Fitting a nanobody to a DUF3509 domain

An arginine stands out from one helix of the DUF3509 domain-containing protein from Pseudomonadaceae, a long, charged side chain next to a leucine, an alanine and a glycine. That helix and a nearby loop formed the site for a nanobody. Every structure and every effect on binding described here came from computation, with no experiment behind it.

The target: MTTPITRNTAMRLASEAFVPYGCKVRSHEADDSFSLTVHDLQGQVVLSIENIQSTQYANPLRLAGVIGQARADLQRQGRNLDPWAMPFIPDPEVLPEAPPVY

The starting nanobody, numbered sequentially: QVQLVESGGGLVQAGGSLRLSCTASGYSISTFIMAWYRQAPGKERELVAAITPEGLLMYADSVKGRFTISRDNTKNTVSLQMDSLKPEDTAVYYCNAFWFGLYSDDEESFWGQGTQVTVSS

The two are predicted to dock like this:
Amino acid sequence: MTTPITRNTAMRLASEAFVPYGCKVRSHEADDSFSLTVHDLQGQVVLSIENIQSTQYANPLRLAGVIGQARADLQRQGRNLDPWAMPFIPDPEVLPEAPPVY
Amino acid sequence: QVQLVESGGGLVQAGGSLRLSCTASGYSISTFIMAWYRQAPGKERELVAAITPEGLLMYADSVKGRFTISRDNTKNTVSLQMDSLKPEDTAVYYCNAFWFGLYSDDEESFWGQGTQVTVSS
């Protein structure tokens, strides 16, 4: 069974998925959604995803699909992204496991 | 309708390797998230690995570093390379094709019949 992802966890995962580009995430409490924007080195918005609702982010497979599509859209613009993989999250209240960084 | 056929299961010694393959017919997998699940006797079915249409990867912690999922949309297949196998990996492995609507609650899920993997100590 896959545990639902919280909005805060989904926002953290999405914010890390577009390196080296800047990514800003903003929550919307009224409908339990969030949005993100990706910026180039000049600060111009190159991708915007609005109103990512719990039906999209709480399922890890759906969230991976949303992020994967966004990354592919940027790559089709000729933009190079650092490698990134969706961490498997057995509990949305717990931070994803990652290798130690020294 | 989508039919998924798994192959590559069998009996293997601990530390060995197997490669599972899943071929879809009746529909292109190019827009599906493809996944492998497994179910050991008396346990719930669990996600092992998934790959999005765009190639974004997802692994269960218990298999990360040992298993590799890949897809070949031109052959309409998804594969799971399983290295450094352990007795705990013994299970029926199921191929899954998952589609969802980006702006709706629509989703579809299709399953193969499963292939047995048995890892002896």

The first variant carried Glu54Tyr in the nanobody's CDR2, where the glutamate lay against the target's Gly68, Gln69 and Ala72. Here the mutation lowered predicted binding. No reliable complex emerged, perhaps because a rigid ring fitted poorly so close to the helix.

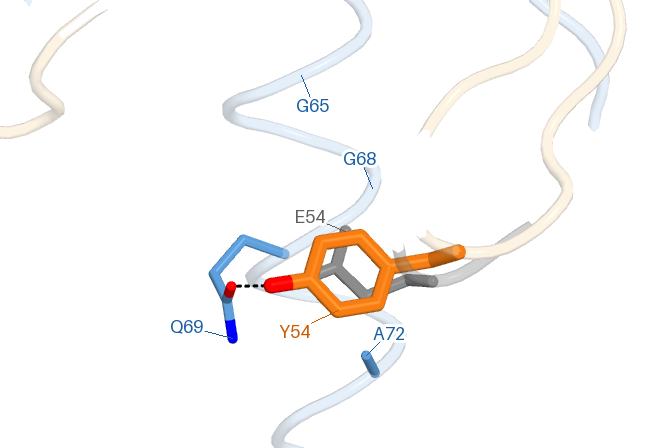
Glu54Tyr near Gly68, Gln69 and Ala72, with the old side chain gray, the new one orange and target residues blue. These views use one predicted model apiece and draw its polar contacts as dashes; the text goes by what most predictions agree on, which may be fewer bonds.

Next came Tyr59Phe in CDR2 with Phe100Glu in CDR3. Tyr59 had grazed the target's Phe88, while Phe100 covered its Arg62, Gly65 and Val66. Upon these mutations, the modelled complex formed far less readily, and its geometry was uncertain. Putting a charge on a largely nonpolar patch was a plausible cause, though the pair could not be separated.

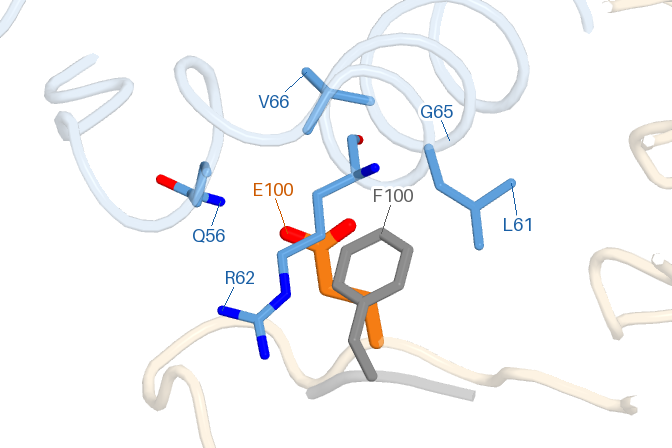
Phe100Glu beside the target's Arg62, Gly65 and Val66.

Thr52Phe in CDR2 was paired with Gly101Tyr in CDR3. The threonine had rested on the target's Ala64, and the glycine's backbone hydrogen-bonded to Arg62. The pair seemed strongly unfavorable to predicted binding. The nanobody could not be placed with confidence, and either ring might have crowded the helix.

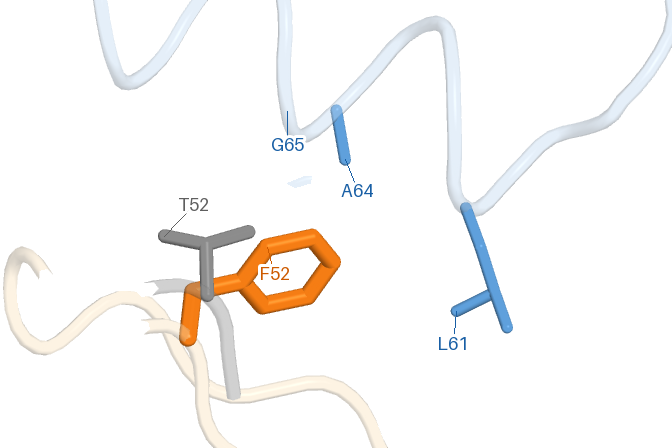
Thr52Phe with the target's Leu61, Ala64 and Gly65.

Gly101Asp and Leu102Asp altered neighbors in CDR3. Besides the glycine's bond to Arg62, Leu102 had a backbone hydrogen bond to the target's Gln56 and touched Val66. Together they left predicted affinity about as it was. Asp101 kept the backbone bond, while Asp102 only brushed Gln56, suggesting that the leucine's contacts were dispensable.

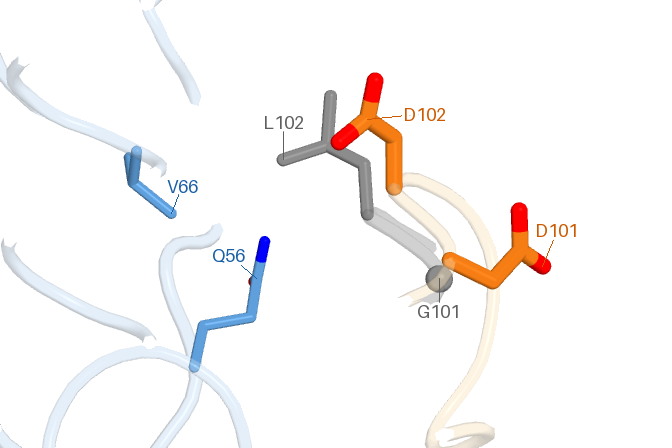
Gly101Asp and Leu102Asp near the target's Gln56 and Val66.

Another CDR3 variant combined Phe100Leu with Ser104Asp, replacing the ring over Arg62, Gly65 and Val66 and a serine whose backbone bonded to Arg62. Here's what that did: it sharply lowered computed affinity. With no dependable structure, neither mutation could yet be singled out.

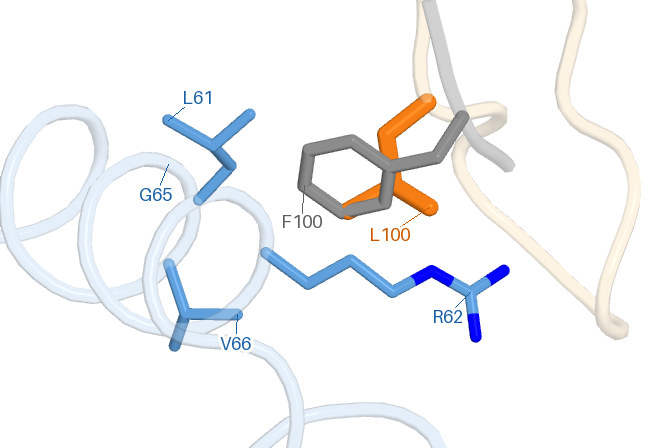
Phe100Leu against the target's Leu61, Arg62, Gly65 and Val66.

Asp105Asn removed the charge from a CDR3 residue that leaned on the target's Thr55. I'd call it neutral for predicted binding. The asparagine hydrogen-bonded to Thr55 while Gly101 lost its bond to Arg62, possibly an even trade.

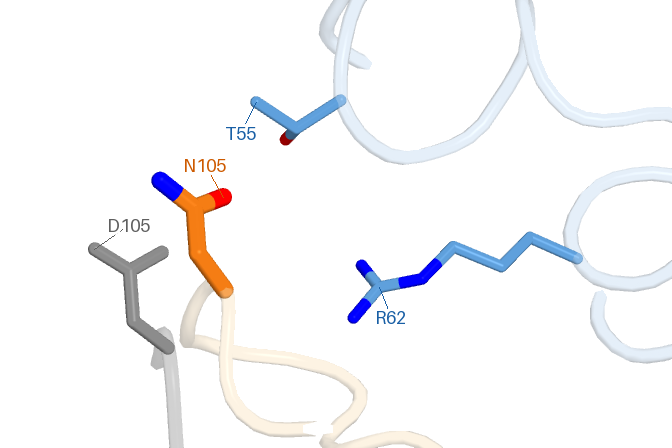
Asp105Asn with the target's Thr55 and Arg62.

Phe100Leu then came alone, again replacing the ring on Arg62, Gly65 and Val66. Here it greatly lowered predicted binding and left the placement unresolved. Since leucine is also hydrophobic, the likely requirement was a flat aromatic face, able to lie over a glycine and against an arginine.

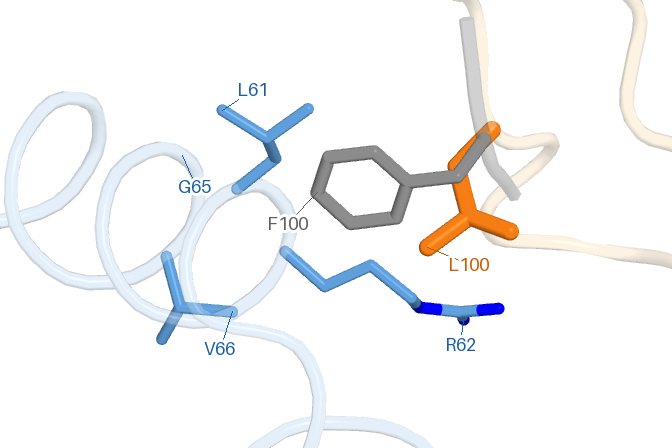
Phe100Leu laid onto the earlier design's pose, by Arg62, Gly65 and Val66.

Tyr59Leu and Leu102Phe changed the tyrosine that skimmed the target's Phe88 and the leucine that met Gln56 and Val66. Upon these mutations, the modelled complex formed more readily, and this became the best design so far. Leu59 still hardly touched Phe88, while Phe102 kept the leucine's contacts and reached Gln69. Either mutation could have supplied the gain.

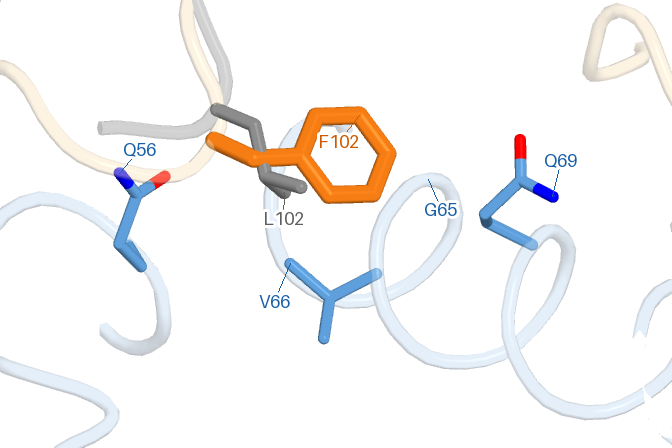
Leu102Phe among the target's Gln56, Gly65, Val66 and Gln69.

On that design, Met58Phe replaced a CDR2 methionine that sat against the target's Pro60 and Met86. It seemed very unfavorable to computed binding. No convincing arrangement was found, and the stiff ring may have lacked room between helix and loop.

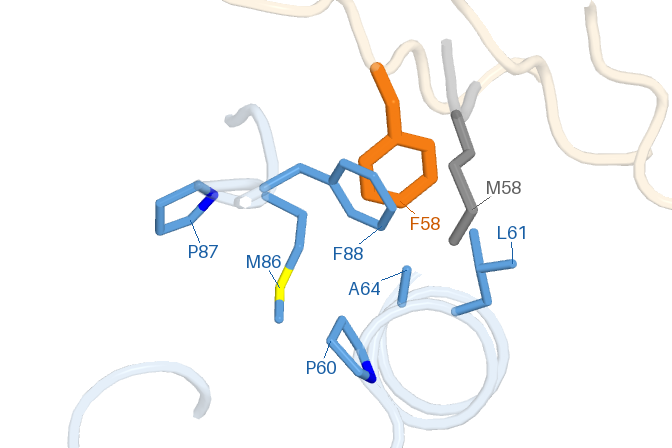
Met58Phe near the target's Pro60, Met86 and Phe88.

Met58Gly instead removed the side chain that touched Pro60 and Met86. This greatly improved predicted affinity and was carried forward. Gly58 made only glancing contact with Met86 and Phe88, but the nanobody's Ala35 now met Leu61, and its framework Leu47 met Pro60 and Leu61. Its Ala60 left Phe88, and Gly101 lost a backbone bond to Gln56. The methionine had probably been a spacer, keeping the nanobody's body from settling onto the helix.

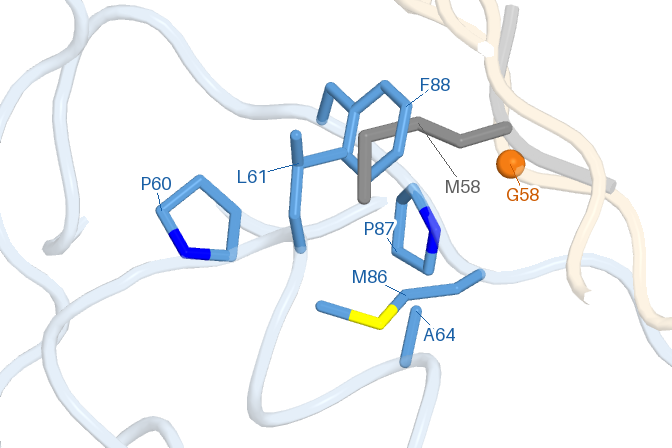
Met58Gly with the target's Pro60, Leu61, Met86 and Phe88.

With Gly58 in place, Thr52Tyr enlarged the residue resting on the target's Ala64. What it did was cut predicted affinity severely, with no trustworthy complex. As with the earlier phenylalanine, the gap above Ala64 was probably too shallow for a ring.

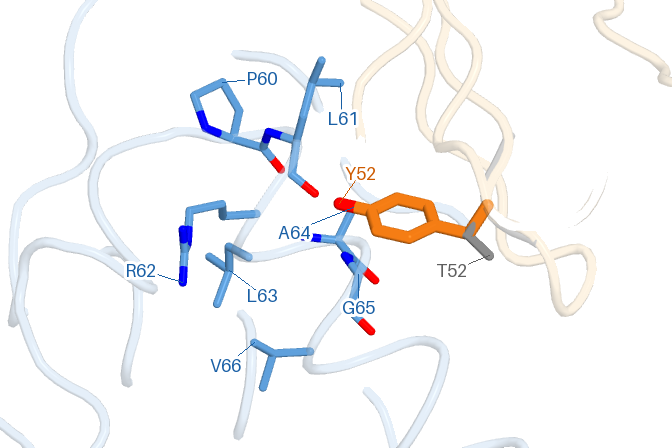
Thr52Tyr laid onto the earlier design's pose, along target residues Pro60 to Val66.

Ile33Phe in CDR1 came with Leu57Arg in CDR2. The isoleucine had pressed on the target's Leu61, and Leu57 was hydrogen-bonded to Met86, backbone to backbone. I'd call the pair a heavy loser for predicted binding. The structure was too uncertain to show why.

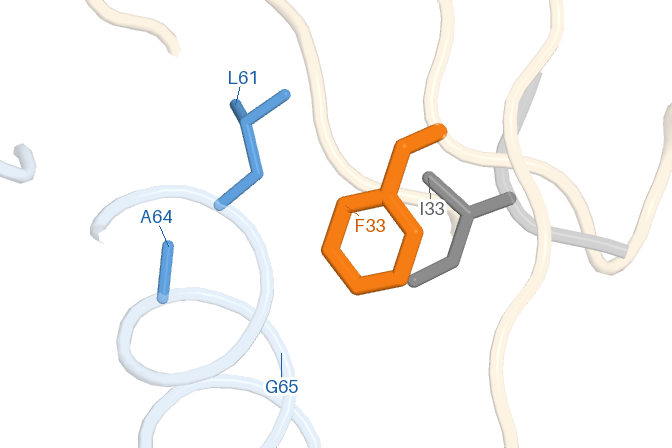
Ile33Phe near the target's Leu61, Ala64 and Gly65.

Asp105Ser shortened a residue that by now both touched and hydrogen-bonded to the target's Thr55. Here predicted binding held steady. The serine lost Thr55 and only grazed Arg62, so the Thr55 contact apparently mattered little.

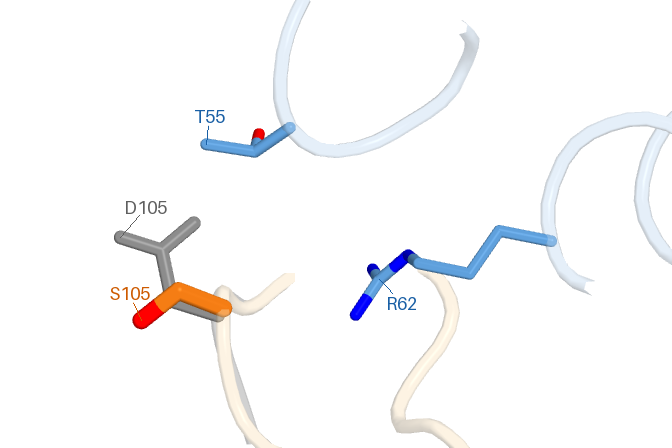
Asp105Ser beside the target's Thr55 and Arg62.

Ile33Phe was then made by itself, at the contact with Leu61. Upon this mutation, the modelled complex formed much less readily and had no reliable geometry. The ring probably overfilled a snug contact. It could account for the earlier pair's loss, leaving the effect of Leu57Arg unknown.

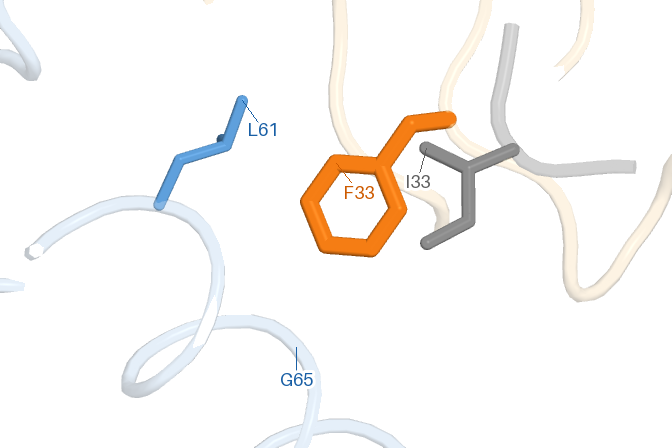
Ile33Phe with the target's Leu61 and Gly65.

Phe102Leu restored the original residue where the phenylalanine touched the target's Val66 and Gln69 and bonded to Gln56 through its backbone. It seemed inconsequential for predicted binding. The leucine made only faint contact with Val66 and Gln69, so the ring evidently added little in this background.

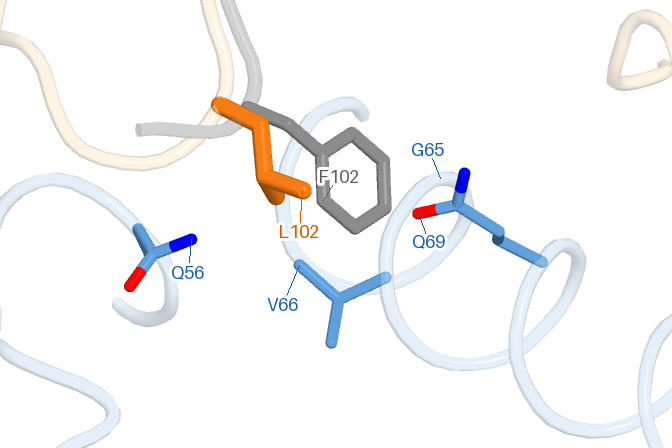
Phe102Leu near the target's Gln56, Val66 and Gln69.

Glu54Tyr returned on the best design so far, where the glutamate still lay along Gly68, Gln69 and Ala72. It weakened computed affinity by a large margin, and the placement was doubtful. This stretch of helix appeared to suit a slim, flexible side chain in both backgrounds.

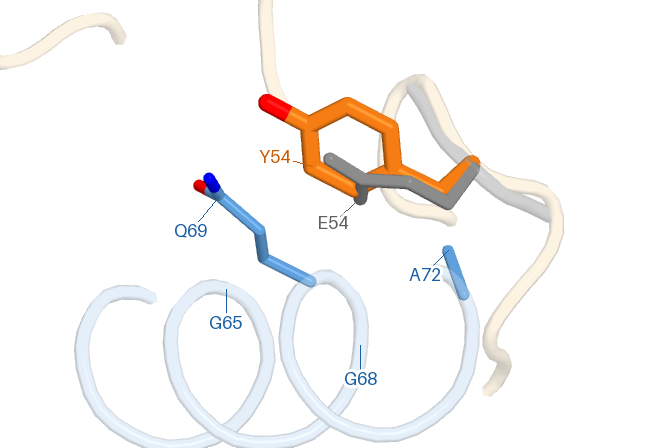
Glu54Tyr laid onto the earlier design's pose, by Gly68, Gln69 and Ala72.

Phe102Lys put a positive charge in place of the ring that met Gln56, Val66 and Gln69. Here's what it did: it raised predicted affinity, giving a new best design so far. The lysine merely brushed Gln69, so contacts did not explain the gain.

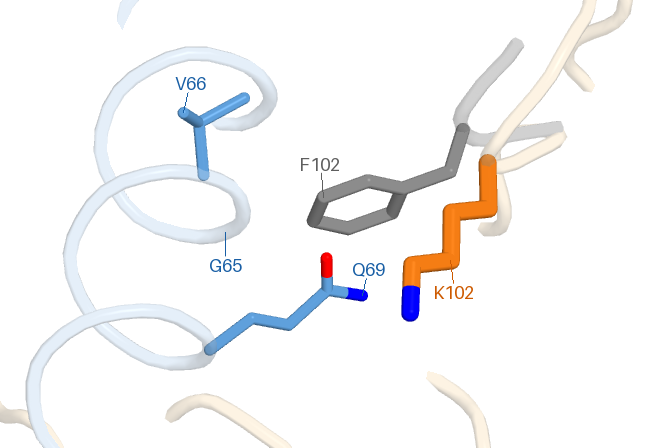
Phe102Lys with the target's Gly65, Val66 and Gln69.

Leu57Phe changed the CDR2 residue whose backbone paired with the target's Met86. I'd call it a loser for predicted binding. Phe57 kept that bond and added contact with Ala85, but the nanobody's Asp105 lost a backbone bond to Arg62. The ring may have shifted the fit at a cost elsewhere.

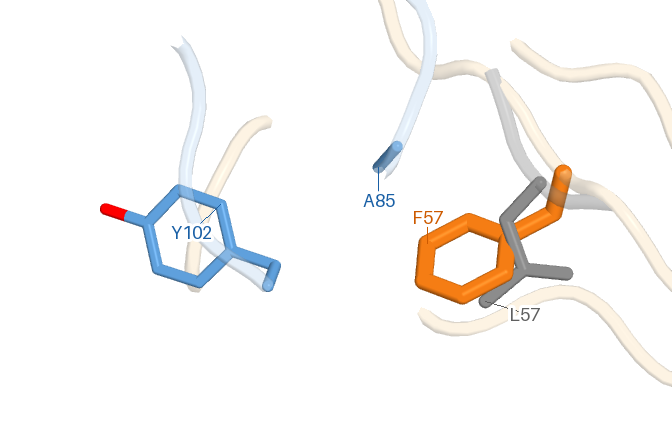
Leu57Phe near the target's Ala85 and Tyr102.

The best design overall carried Met58Gly, Tyr59Leu and Leu102Lys. It had a confidently modelled interface and was predicted to bind far better than the starting nanobody.

Its sequence: QVQLVESGGGLVQAGGSLRLSCTASGYSISTFIMAWYRQAPGKERELVAAITPEGLLGLADSVKGRFTISRDNTKNTVSLQMDSLKPEDTAVYYCNAFWFGKYSDDEESFWGQGTQVTVSS

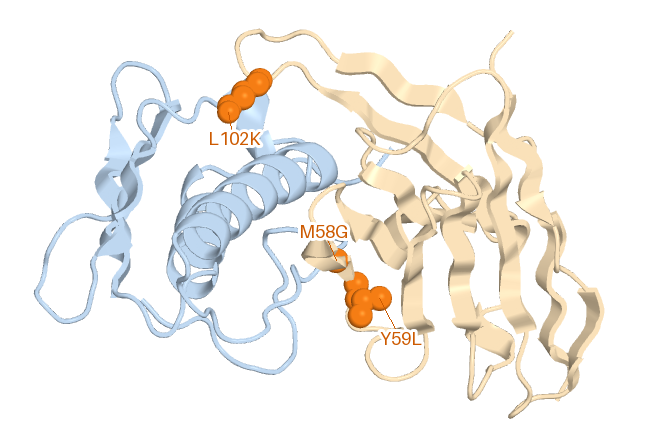
The final complex, with the target pale blue, the nanobody pale orange and side chains that differ from the start as orange spheres.

The predictions favored a binder that sat close to the helix. In the final model, the target's Leu61 was surrounded by the nanobody's Ile33, Ala35, Tyr37, Leu47 and Phe98. The target's Arg62 lay against Phe98 and Phe100, formed a salt bridge with Glu107 and hydrogen-bonded to the CDR3 backbone. Along the target's loop, Met86 and Phe88 paired with the CDR2 backbone at Leu57 and Leu59.

On the nanobody, the predictions favored phenylalanine at 100, glycine at 58, compact isoleucine and threonine at 33 and 52, and glutamate at 54. Position 105 accepted other small polar residues, and 102 did best with lysine despite little contact. The changes to avoid were losing the ring at 100 and adding one at 33, 52, 54, 57 or 58.